Editing a minibinder against an Anaerolineae MoaD-related protein

The target is a molybdopterin cofactor biosynthesis MoaD-related C-terminal domain-containing protein from Anaerolineae, and the sequence used here may be one domain of it.

Target sequence: MRVEREIHGVPAWLLEEYLQSLGGEIGEGRIHGRGWEAWIEKIAPYRIGSLSVGRVRLTLEGDPVEIEQILDKLAWKTLRGGG

Starting minibinder, 76 residues: HSKRTVRITSAEQITRQIRRAAARKSEVTLVFENKRGREMDIEVDRRPGESVETIIRIARRFYRNFLAANEDLDDQ

In silico complex, binder last:
């Protein structure tokens, strides 16, 4: 299973720390967890009227159950960011 | 016009700095800083016809979420 999400207003280092807190380990430009793998790409900023905030693309790949659990936990944290 | 950078350690500073930038028709970069010294920035550019209060509300929401996210990591 492979999913891509665009996340606004969360710096890449913070998203990386979230994934590490969920069991991820950084290696070779990716984050590796039990049954899942992730990587983060910084892309051009996202604009909301006068505001410009960071924009990142998160890609998750691996076991569907593990990916859905990661997305559920990230949605809770990233929904706080309004983006 | 030079872009200013302001370190933000409270939501009240966000309100003051965005209002100041709007009144002066200038730009400002807000650098959010938590108690651990980690940082995130938001750029505020001039846009005609935009509600300043709406922009303040959105910026304060990003700040609140930035602080909460770091507290969650501390609790784990």
């Amino acid at each position: 299973m492979r999913v891509e999400r665009e996340i606004h207003g969360v710096p890449a280092w913070l998203l990386e720390e979230y994934l590490q807190s969920l069991g991820g380990e950084i290696g070779e430009g990716r984050i590796h967890g039990r049954g899942w793998e992730a990587w983060i790409e910084k892309i051009a900023p996202y604009r909301i009227g006068s505001l410009s905030v960071g924009r990142v693309r998160l890609t998750l790949e691996g076991d569907p159950v593990e990916i859905e659990q990661i997305l559920d936990k990230l949605a809770w944290k990233t929904l706080r960011g309004g983006g | 016009h030079s872009k200013r950078t302001v370190r933000i350690t409270s939501a009240e500073q966000i309100t003051r700095q965005i209002r100041r930038a709007a009144a002066r028709k200038s730009e400002v970069t807000l650098v959010f800083e938590n108690k651990r010294g980690r940082e995130m920035d938001i750029e505020v550019d001039r846009r005609p016809g935009e509600s300043v209060e709406t922009i303040i509300r959105i910026a304060r929401r990003f700040y609140r979420n930035f602080l909460a996210a770091n507290e969650d990591l501390d609790d784990q």

The site on the target has two parts. One runs from R47 to V53, where two strands and a short loop offer backbone hydrogen bonds and the nonpolar side chains of I48, L51 and V53. The other is a helical surface bearing W13, L14, E17 and Y18, with loop residues G9, P11, W76 and K77 nearby. The binder meets them with its third strand, its second helix and the loop between the two.

All structures and binding effects described here are computed, and none of these binders has been made or assayed. Each variant is built from, and compared with, the best design so far, called the parent sequence.

1. The edits D to V at position 72 and Q to Y at position 76 are predicted to leave binding about the same. Binder D72 rests against target W76 and forms a salt bridge with target K77, whereas valine only packs against that lysine. Binder Q76 grazes target S21, and tyrosine finds no lasting partner. The salt bridge appears dispensable in this pairing, and the parent sequence stays.

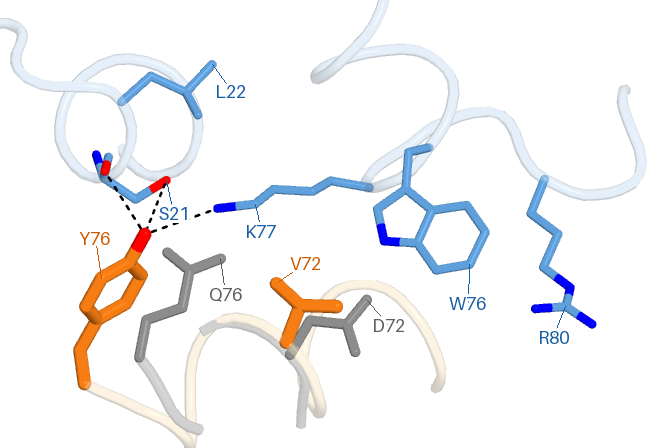
D to V at 72 and Q to Y at 76, with old side chains gray, new ones orange and target residues, including S21, W76 and K77, blue. In every panel, a dashed line is a polar contact in that particular model; the description keeps to bonds found in a majority of the models.

2. Changing R to F at position 38 and E to M at position 43 is predicted to impair binding. Binder R38 lies against target W13 and pairs with the charge of target E17, while E43 makes a backbone hydrogen bond with target S52. The variant cannot be placed reliably on the target, so its contacts are unknown. Phenylalanine could suit the tryptophan, but its inability to form a salt bridge may matter.

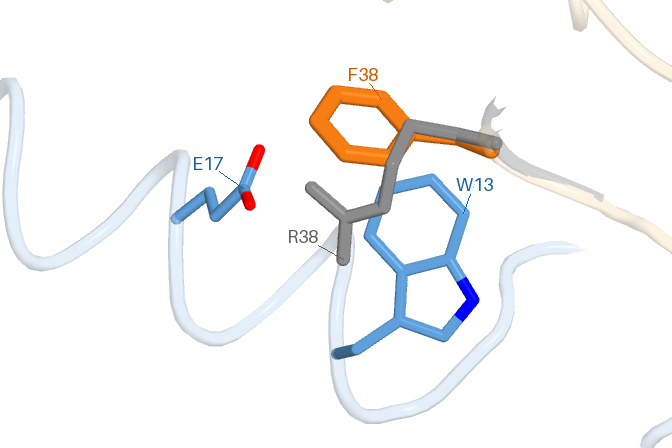
R to F at 38, overlaid on the parent's pose beside target W13 and E17.

3. With D to E at position 45, E to Q at position 50 and L to M at position 73, the variant is predicted to bind worse. In the parent, D45 forms a salt bridge with target R47, D45 and E50 both hydrogen-bond to target S50, and L73 sits against target E17 and Y18. No dependable binding pose emerges, so even modest changes in length and charge may disturb this fit.

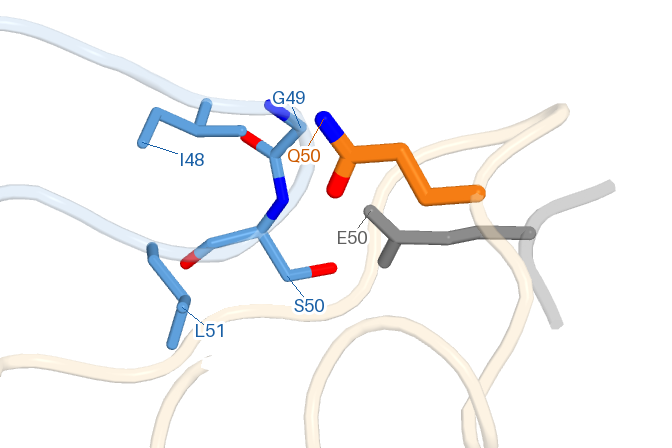
E to Q at 50 in the parent's pose, with target I48, G49, S50 and L51.

4. Together, D to N at position 45, E to K at position 50 and A to Y at position 68 are predicted to diminish binding. Two acidic groups disappear from the binder loop facing target R47 and S50, while A68 has no stable contact to lose. The new arrangement is uncertain, but a more positive loop plausibly suits the target's arginine poorly.

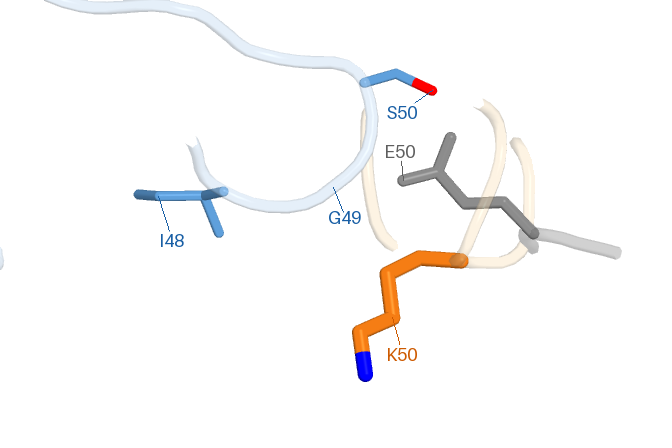
E to K at 50, superimposed on the parent's pose near target G49 and S50.

5. This variant carries R to K at position 46, N to L at position 65 and D to H at position 72, and is predicted to bind worse. Binder R46 only brushes target S50, and N65 skims target R80 to G82. Histidine replaces the acid that pairs with target K77, but variant 1 tolerates losing that acid. With no reliable new pose, the contacts leave this result unexplained.

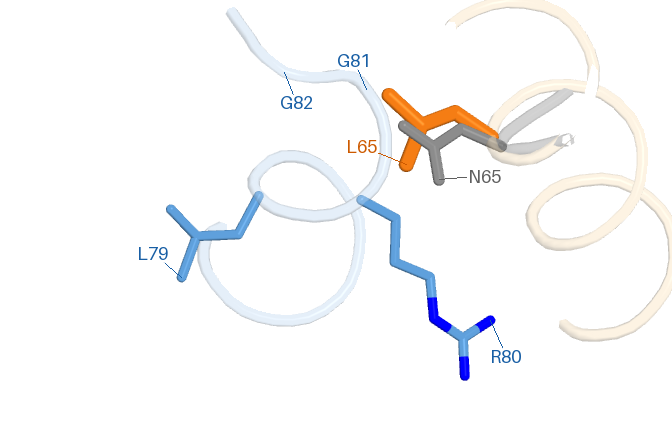
N to L at 65 in the parent's pose, alongside target L79 to G82.

6. Combining E to R at position 50, I to F at position 58 and L to R at position 73 is predicted to impair binding. Binder I58 nestles against target I48 and L51, where a phenyl ring may be too bulky. The arginines reverse the charge beside target S50 and replace a nonpolar contact with target Y18. Any of these could contribute, and the complex is too uncertain to tell.

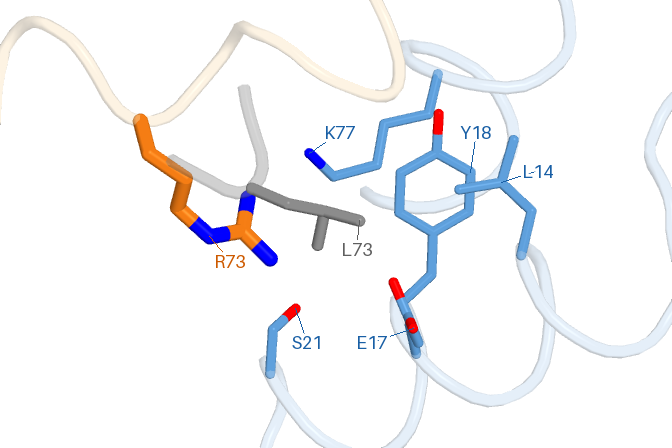
L to R at 73, laid onto the parent's pose among target L14, E17 and Y18.

7. The edits E to G at position 39, F to T at position 62 and L to A at position 73 are predicted to diminish binding. Binder F62 spans target G9, I48 and V53, and E39 hydrogen-bonds through its backbone to target W13. The variant has no well-defined pose. Threonine and alanine probably cover less of the target, and glycine may loosen the binder's strand.

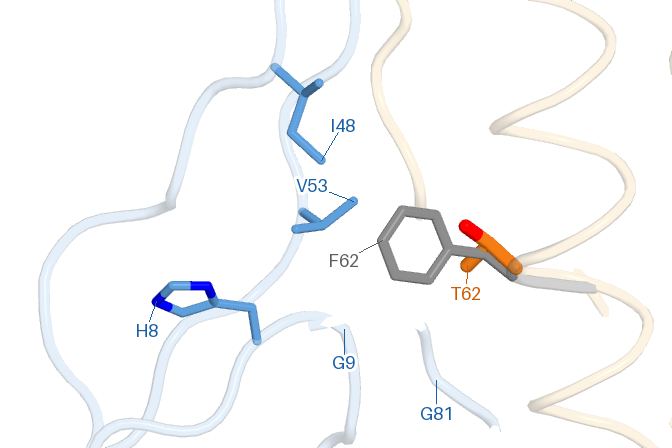
F to T at 62 in the parent's pose, facing target G9, I48 and V53.

8. A variant with E to K at position 39, R to K at position 47 and I to M at position 58 is predicted to bind worse. Binder R47 packs against the target's own R47 despite their like charges, and hydrogen-bonds to the backbone of target G49. Lysine keeps the charge without arginine's flat, hydrogen-bonding end, and flexible methionine may fit target I48 and L51 less snugly. Both ideas are tentative, since the new placement is unresolved.

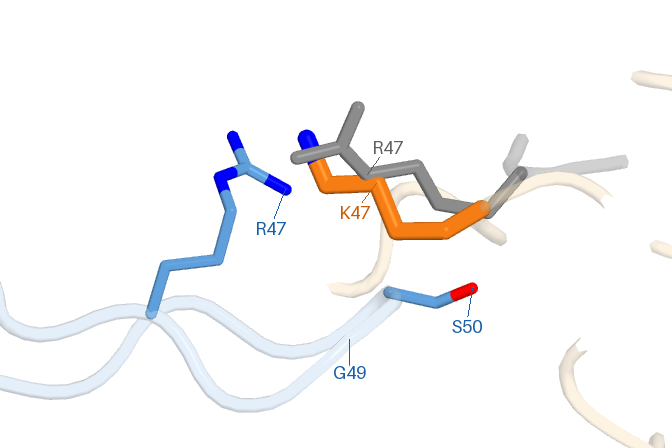
R to K at 47, overlaid on the parent's pose with target R47, G49 and S50.

9. Changing E to D at position 43, E to V at position 50 and I to A at position 58 is predicted to impair binding. No trustworthy pose results, but valine's side chain cannot reproduce the hydrogen bonds from binder E50 to target S50, and alanine likely leaves a gap beside target I48 and L51. Aspartate could in principle keep the backbone bond to target S52.

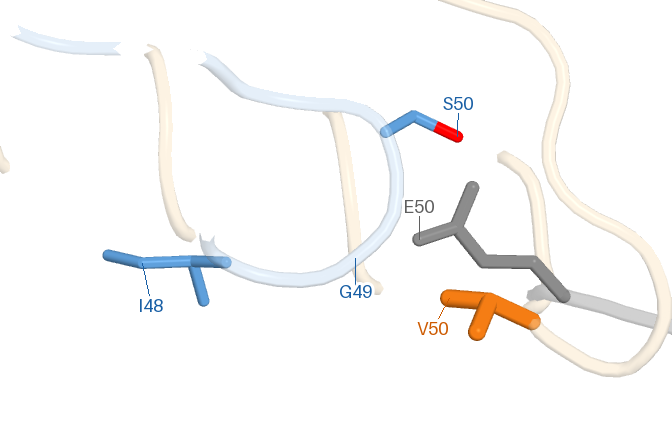
E to V at 50 in the parent's pose, next to target I48, G49 and S50.

10. With E to I at position 39, E to R at position 43 and F to L at position 62, the design is predicted to bind worse. The two strand positions engage target W13 and S52 through the backbone, which other side chains could allow. Leucine may fill the space by target G9, I48 and V53 less fully than phenylalanine, though the pose is uncertain and that edit is not isolated.

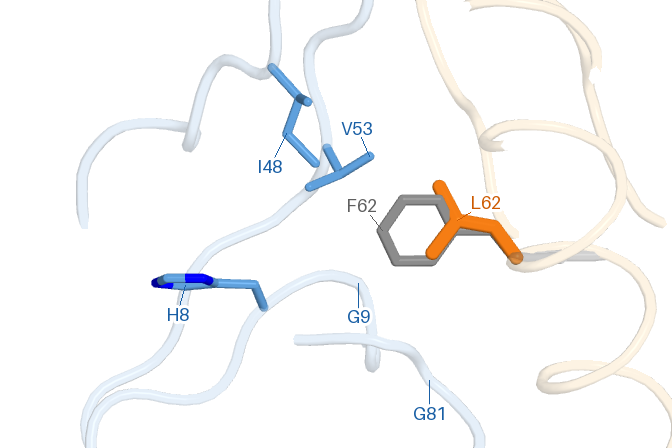
F to L at 62, superimposed on the parent's pose by target G9, I48 and V53.

11. The combination of I to T at position 42, I to V at position 58 and R to Q at position 61 is predicted to diminish binding. Binder I42 touches target V53, I58 touches target I48 and L51, and R61 has no consistent partner. Although the new contacts cannot be assigned, shrinking both isoleucines and making one polar probably thins the nonpolar packing.

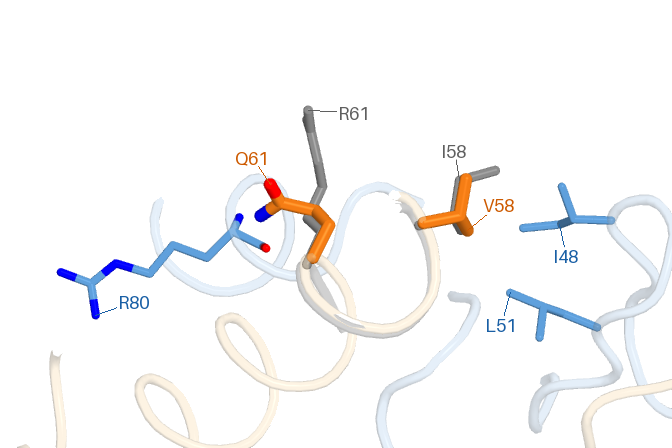
I to V at 58 and R to Q at 61 in the parent's pose, with target I48, L51 and R80.

12. Here R to Q at position 47, E to D at position 50 and F to I at position 62 are predicted to impair binding. Glutamine removes a positive charge near target R47, yet the variant finds no clear seat on the target. Aspartate may fall short of target S50, and branched isoleucine may substitute poorly for the ring against target I48 and V53.

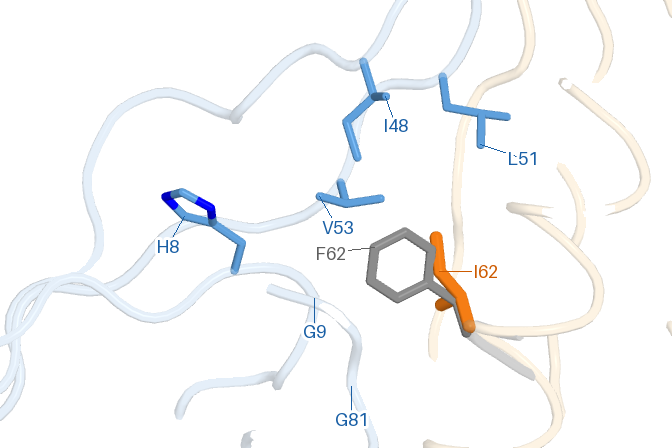
F to I at 62, laid onto the parent's pose near target G9, I48 and V53.

13. Given E to Y at position 50, I to H at position 58 and L to R at position 73, the variant is predicted to bind worse. A bulky ring replaces the acid bonded to target S50, and polar groups replace the nonpolar side chains against target L51 and Y18. The modelled pose is doubtful, but a chemical mismatch with both parts of the site is plausible.

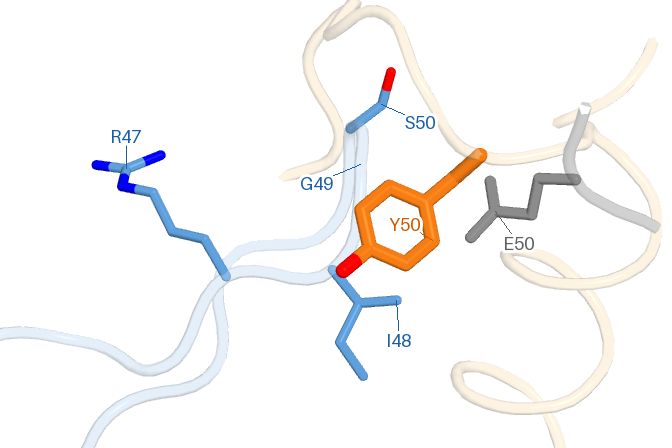
E to Y at 50, with target R47, I48, G49 and S50.

14. The edits D to P at position 41, E to R at position 43 and N to A at position 70 are predicted to improve binding. Binder R43 keeps the backbone bond with target S52, although its charge lies near target R47. Position 41 makes no stable contact before or after, and A70 grazes target L14 where asparagine grazes both W13 and L14. Elsewhere, binder R47 gains a backbone hydrogen bond to target S50, while D45 loses its salt bridge. These mixed changes do not readily explain the gain, and since R43 also appears in variant 10, the accompanying edits seem to matter. This variant becomes the parent sequence.

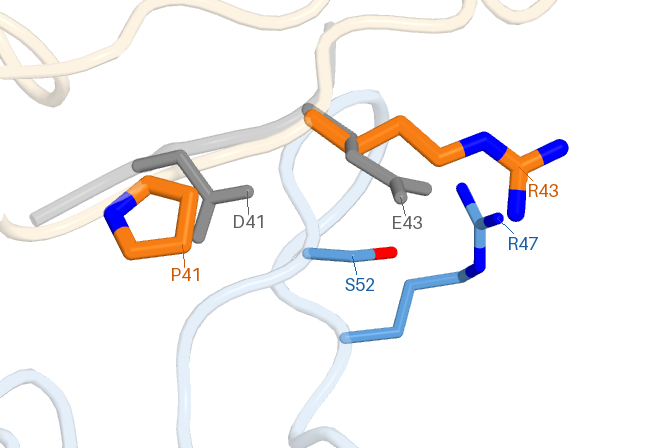
E to R at 43 and D to P at 41, with target R47 and S52.

15. Changing T to R at position 54 and D to N at position 75 is predicted to boost binding greatly. Neither old residue contacts the target steadily, nor does N75, and R54 only brushes target I48. The interface shifts elsewhere: binder D45 recovers its salt bridge with target R47, and F66 and A69 gain packing against target L14. Meanwhile, binder R47 loses its backbone bond to target S50, E50 its packing with target G49, and I55 its packing with target S50. The benefit may be indirect, through the seating of the second helix. Both edits pass into the parent sequence.

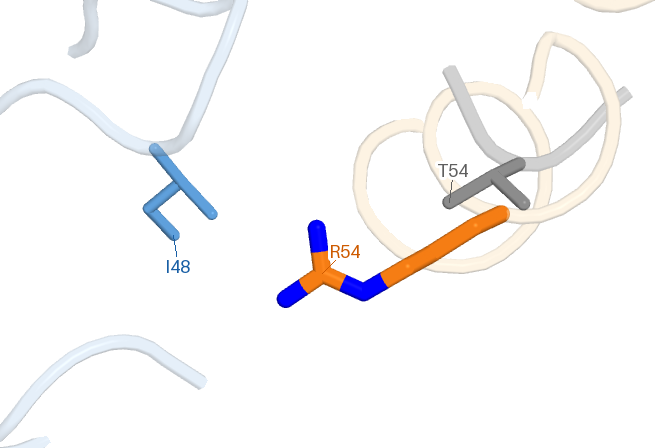
T to R at 54, with target I48.

16. With R to H at position 38 and R to H at position 61, the variant is predicted to bind far worse. Binder H38 still lies against target W13 but lacks the salt bridge to target E17. H61 newly hydrogen-bonds to the backbone of target G82 and touches target G83, and other gains include a salt bridge from binder D72 to target R80. However, binder E50, A59 and F66 lose packing against target S50, L51 and P11, respectively. Taken with variant 2, this suggests that the E17 salt bridge matters, although neither variant isolates it.

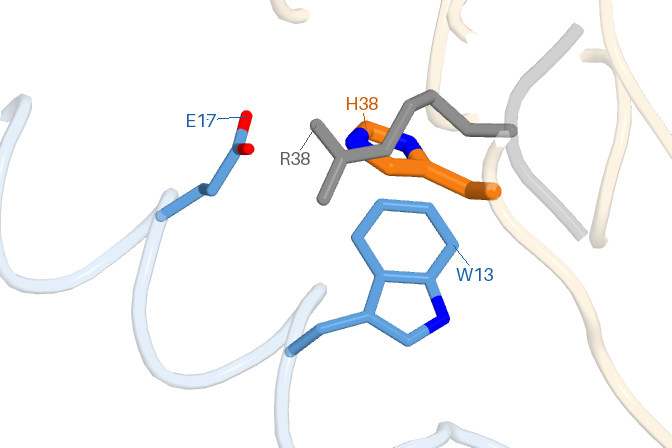
R to H at 38, with target W13 and E17.

17. The pair R to P at position 43 and R to H at position 47 is predicted to diminish binding sharply. Proline lacks an amide hydrogen and restricts the backbone, so it may disrupt strand pairing with target S52, a role that the parent's P41 does not have. Histidine may not reach target G49 as arginine does. No reliable pose is available to check either idea.

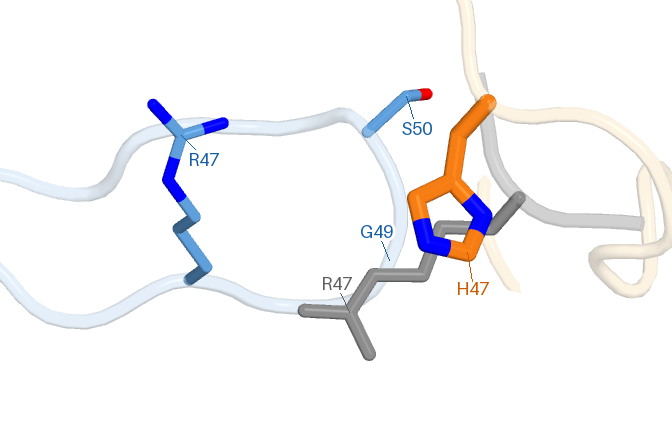
R to H at 47, with target R47, G49 and S50.

18. Together, A to L at position 59, F to I at position 62 and L to V at position 73 are predicted to impair binding severely. Binder A59 already touches target L51, so leucine may crowd it. The other edits reduce the side chains against target I48 and V53 and against target E17 and Y18. The binding mode is unresolved, but nonpolar character alone seems insufficient without a matching shape.

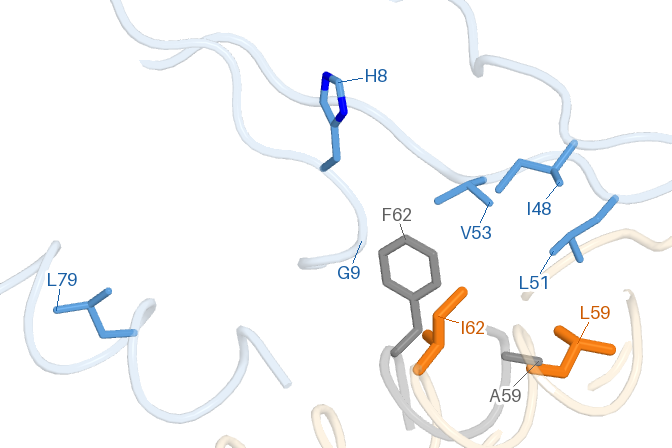
F to I at 62 and A to L at 59, with target G9, I48, L51 and V53.

19. A variant carrying R to I at position 54, F to N at position 62 and F to L at position 66 is predicted to bind much worse. It gives up two rings, F62 against target G9, I48 and V53, and F66 against target P11, W13 and L14. Its placement is uncertain. Lost aromatic packing is a likely cause, though removing R54 may also undo some of the gain from variant 15.

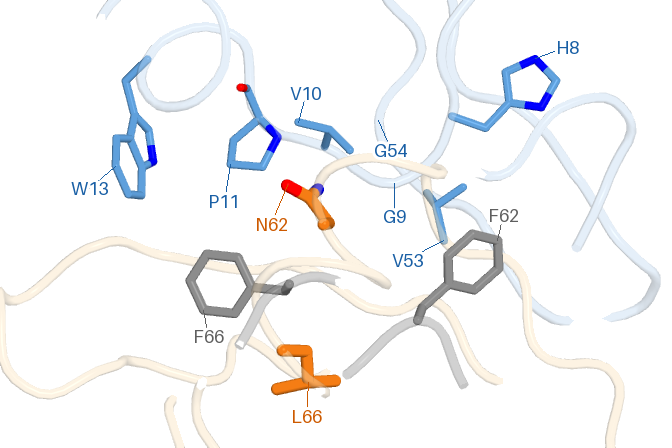
F to N at 62 and F to L at 66 in the parent's pose, with target G9, P11, W13 and V53.

The best design overall is variant 15, which has a confidently modelled interface and is predicted to bind far better than the start. It carries D to P at position 41, E to R at position 43, T to R at position 54, N to A at position 70 and D to N at position 75.

Final sequence: HSKRTVRITSAEQITRQIRRAAARKSEVTLVFENKRGREMPIRVDRRPGESVERIIRIARRFYRNFLAAAEDLDNQ

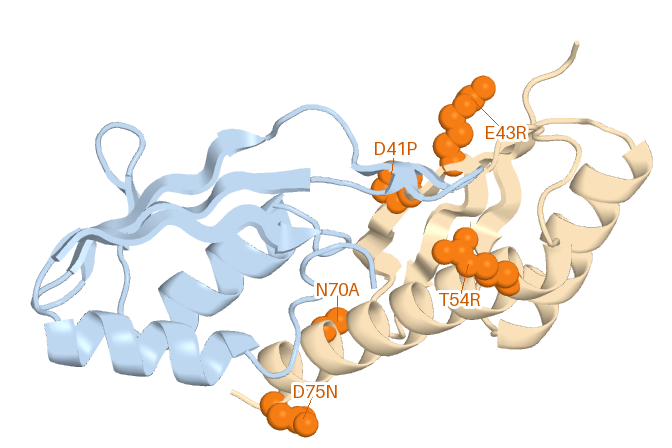
The final complex, with the target pale blue, the binder pale orange and side chains that differ from the start as orange spheres.

The predictions favor a binder that pairs its backbone with the target's strand and covers the neighboring nonpolar surface closely. Position 43 needs a residue that keeps the backbone bond to target S52. Binder I42, I58 and a small A59 fit against the patch formed by target I48, L51 and V53, while aromatic F62 links that patch to target G9. In the binder's loop, acidic D45 pairs with target R47, and the long polar side chains of R47 and E50 hydrogen-bond to target G49 and S50.

On the helical side, the predictions favor arginine at 38, which reaches both target W13 and E17. Nonpolar M40, F66, A69 and L73 cover the target surface from G9 to Y18.

Because every variant combines edits, the role of any single position is an inference. Still, the predictions weigh against replacing R38, E50 or F62, resizing I58 or L73, making the nonpolar contacts polar, or putting proline at 43. The predicted gains come from variants that keep these side chains and edit positions with little side-chain contact of their own.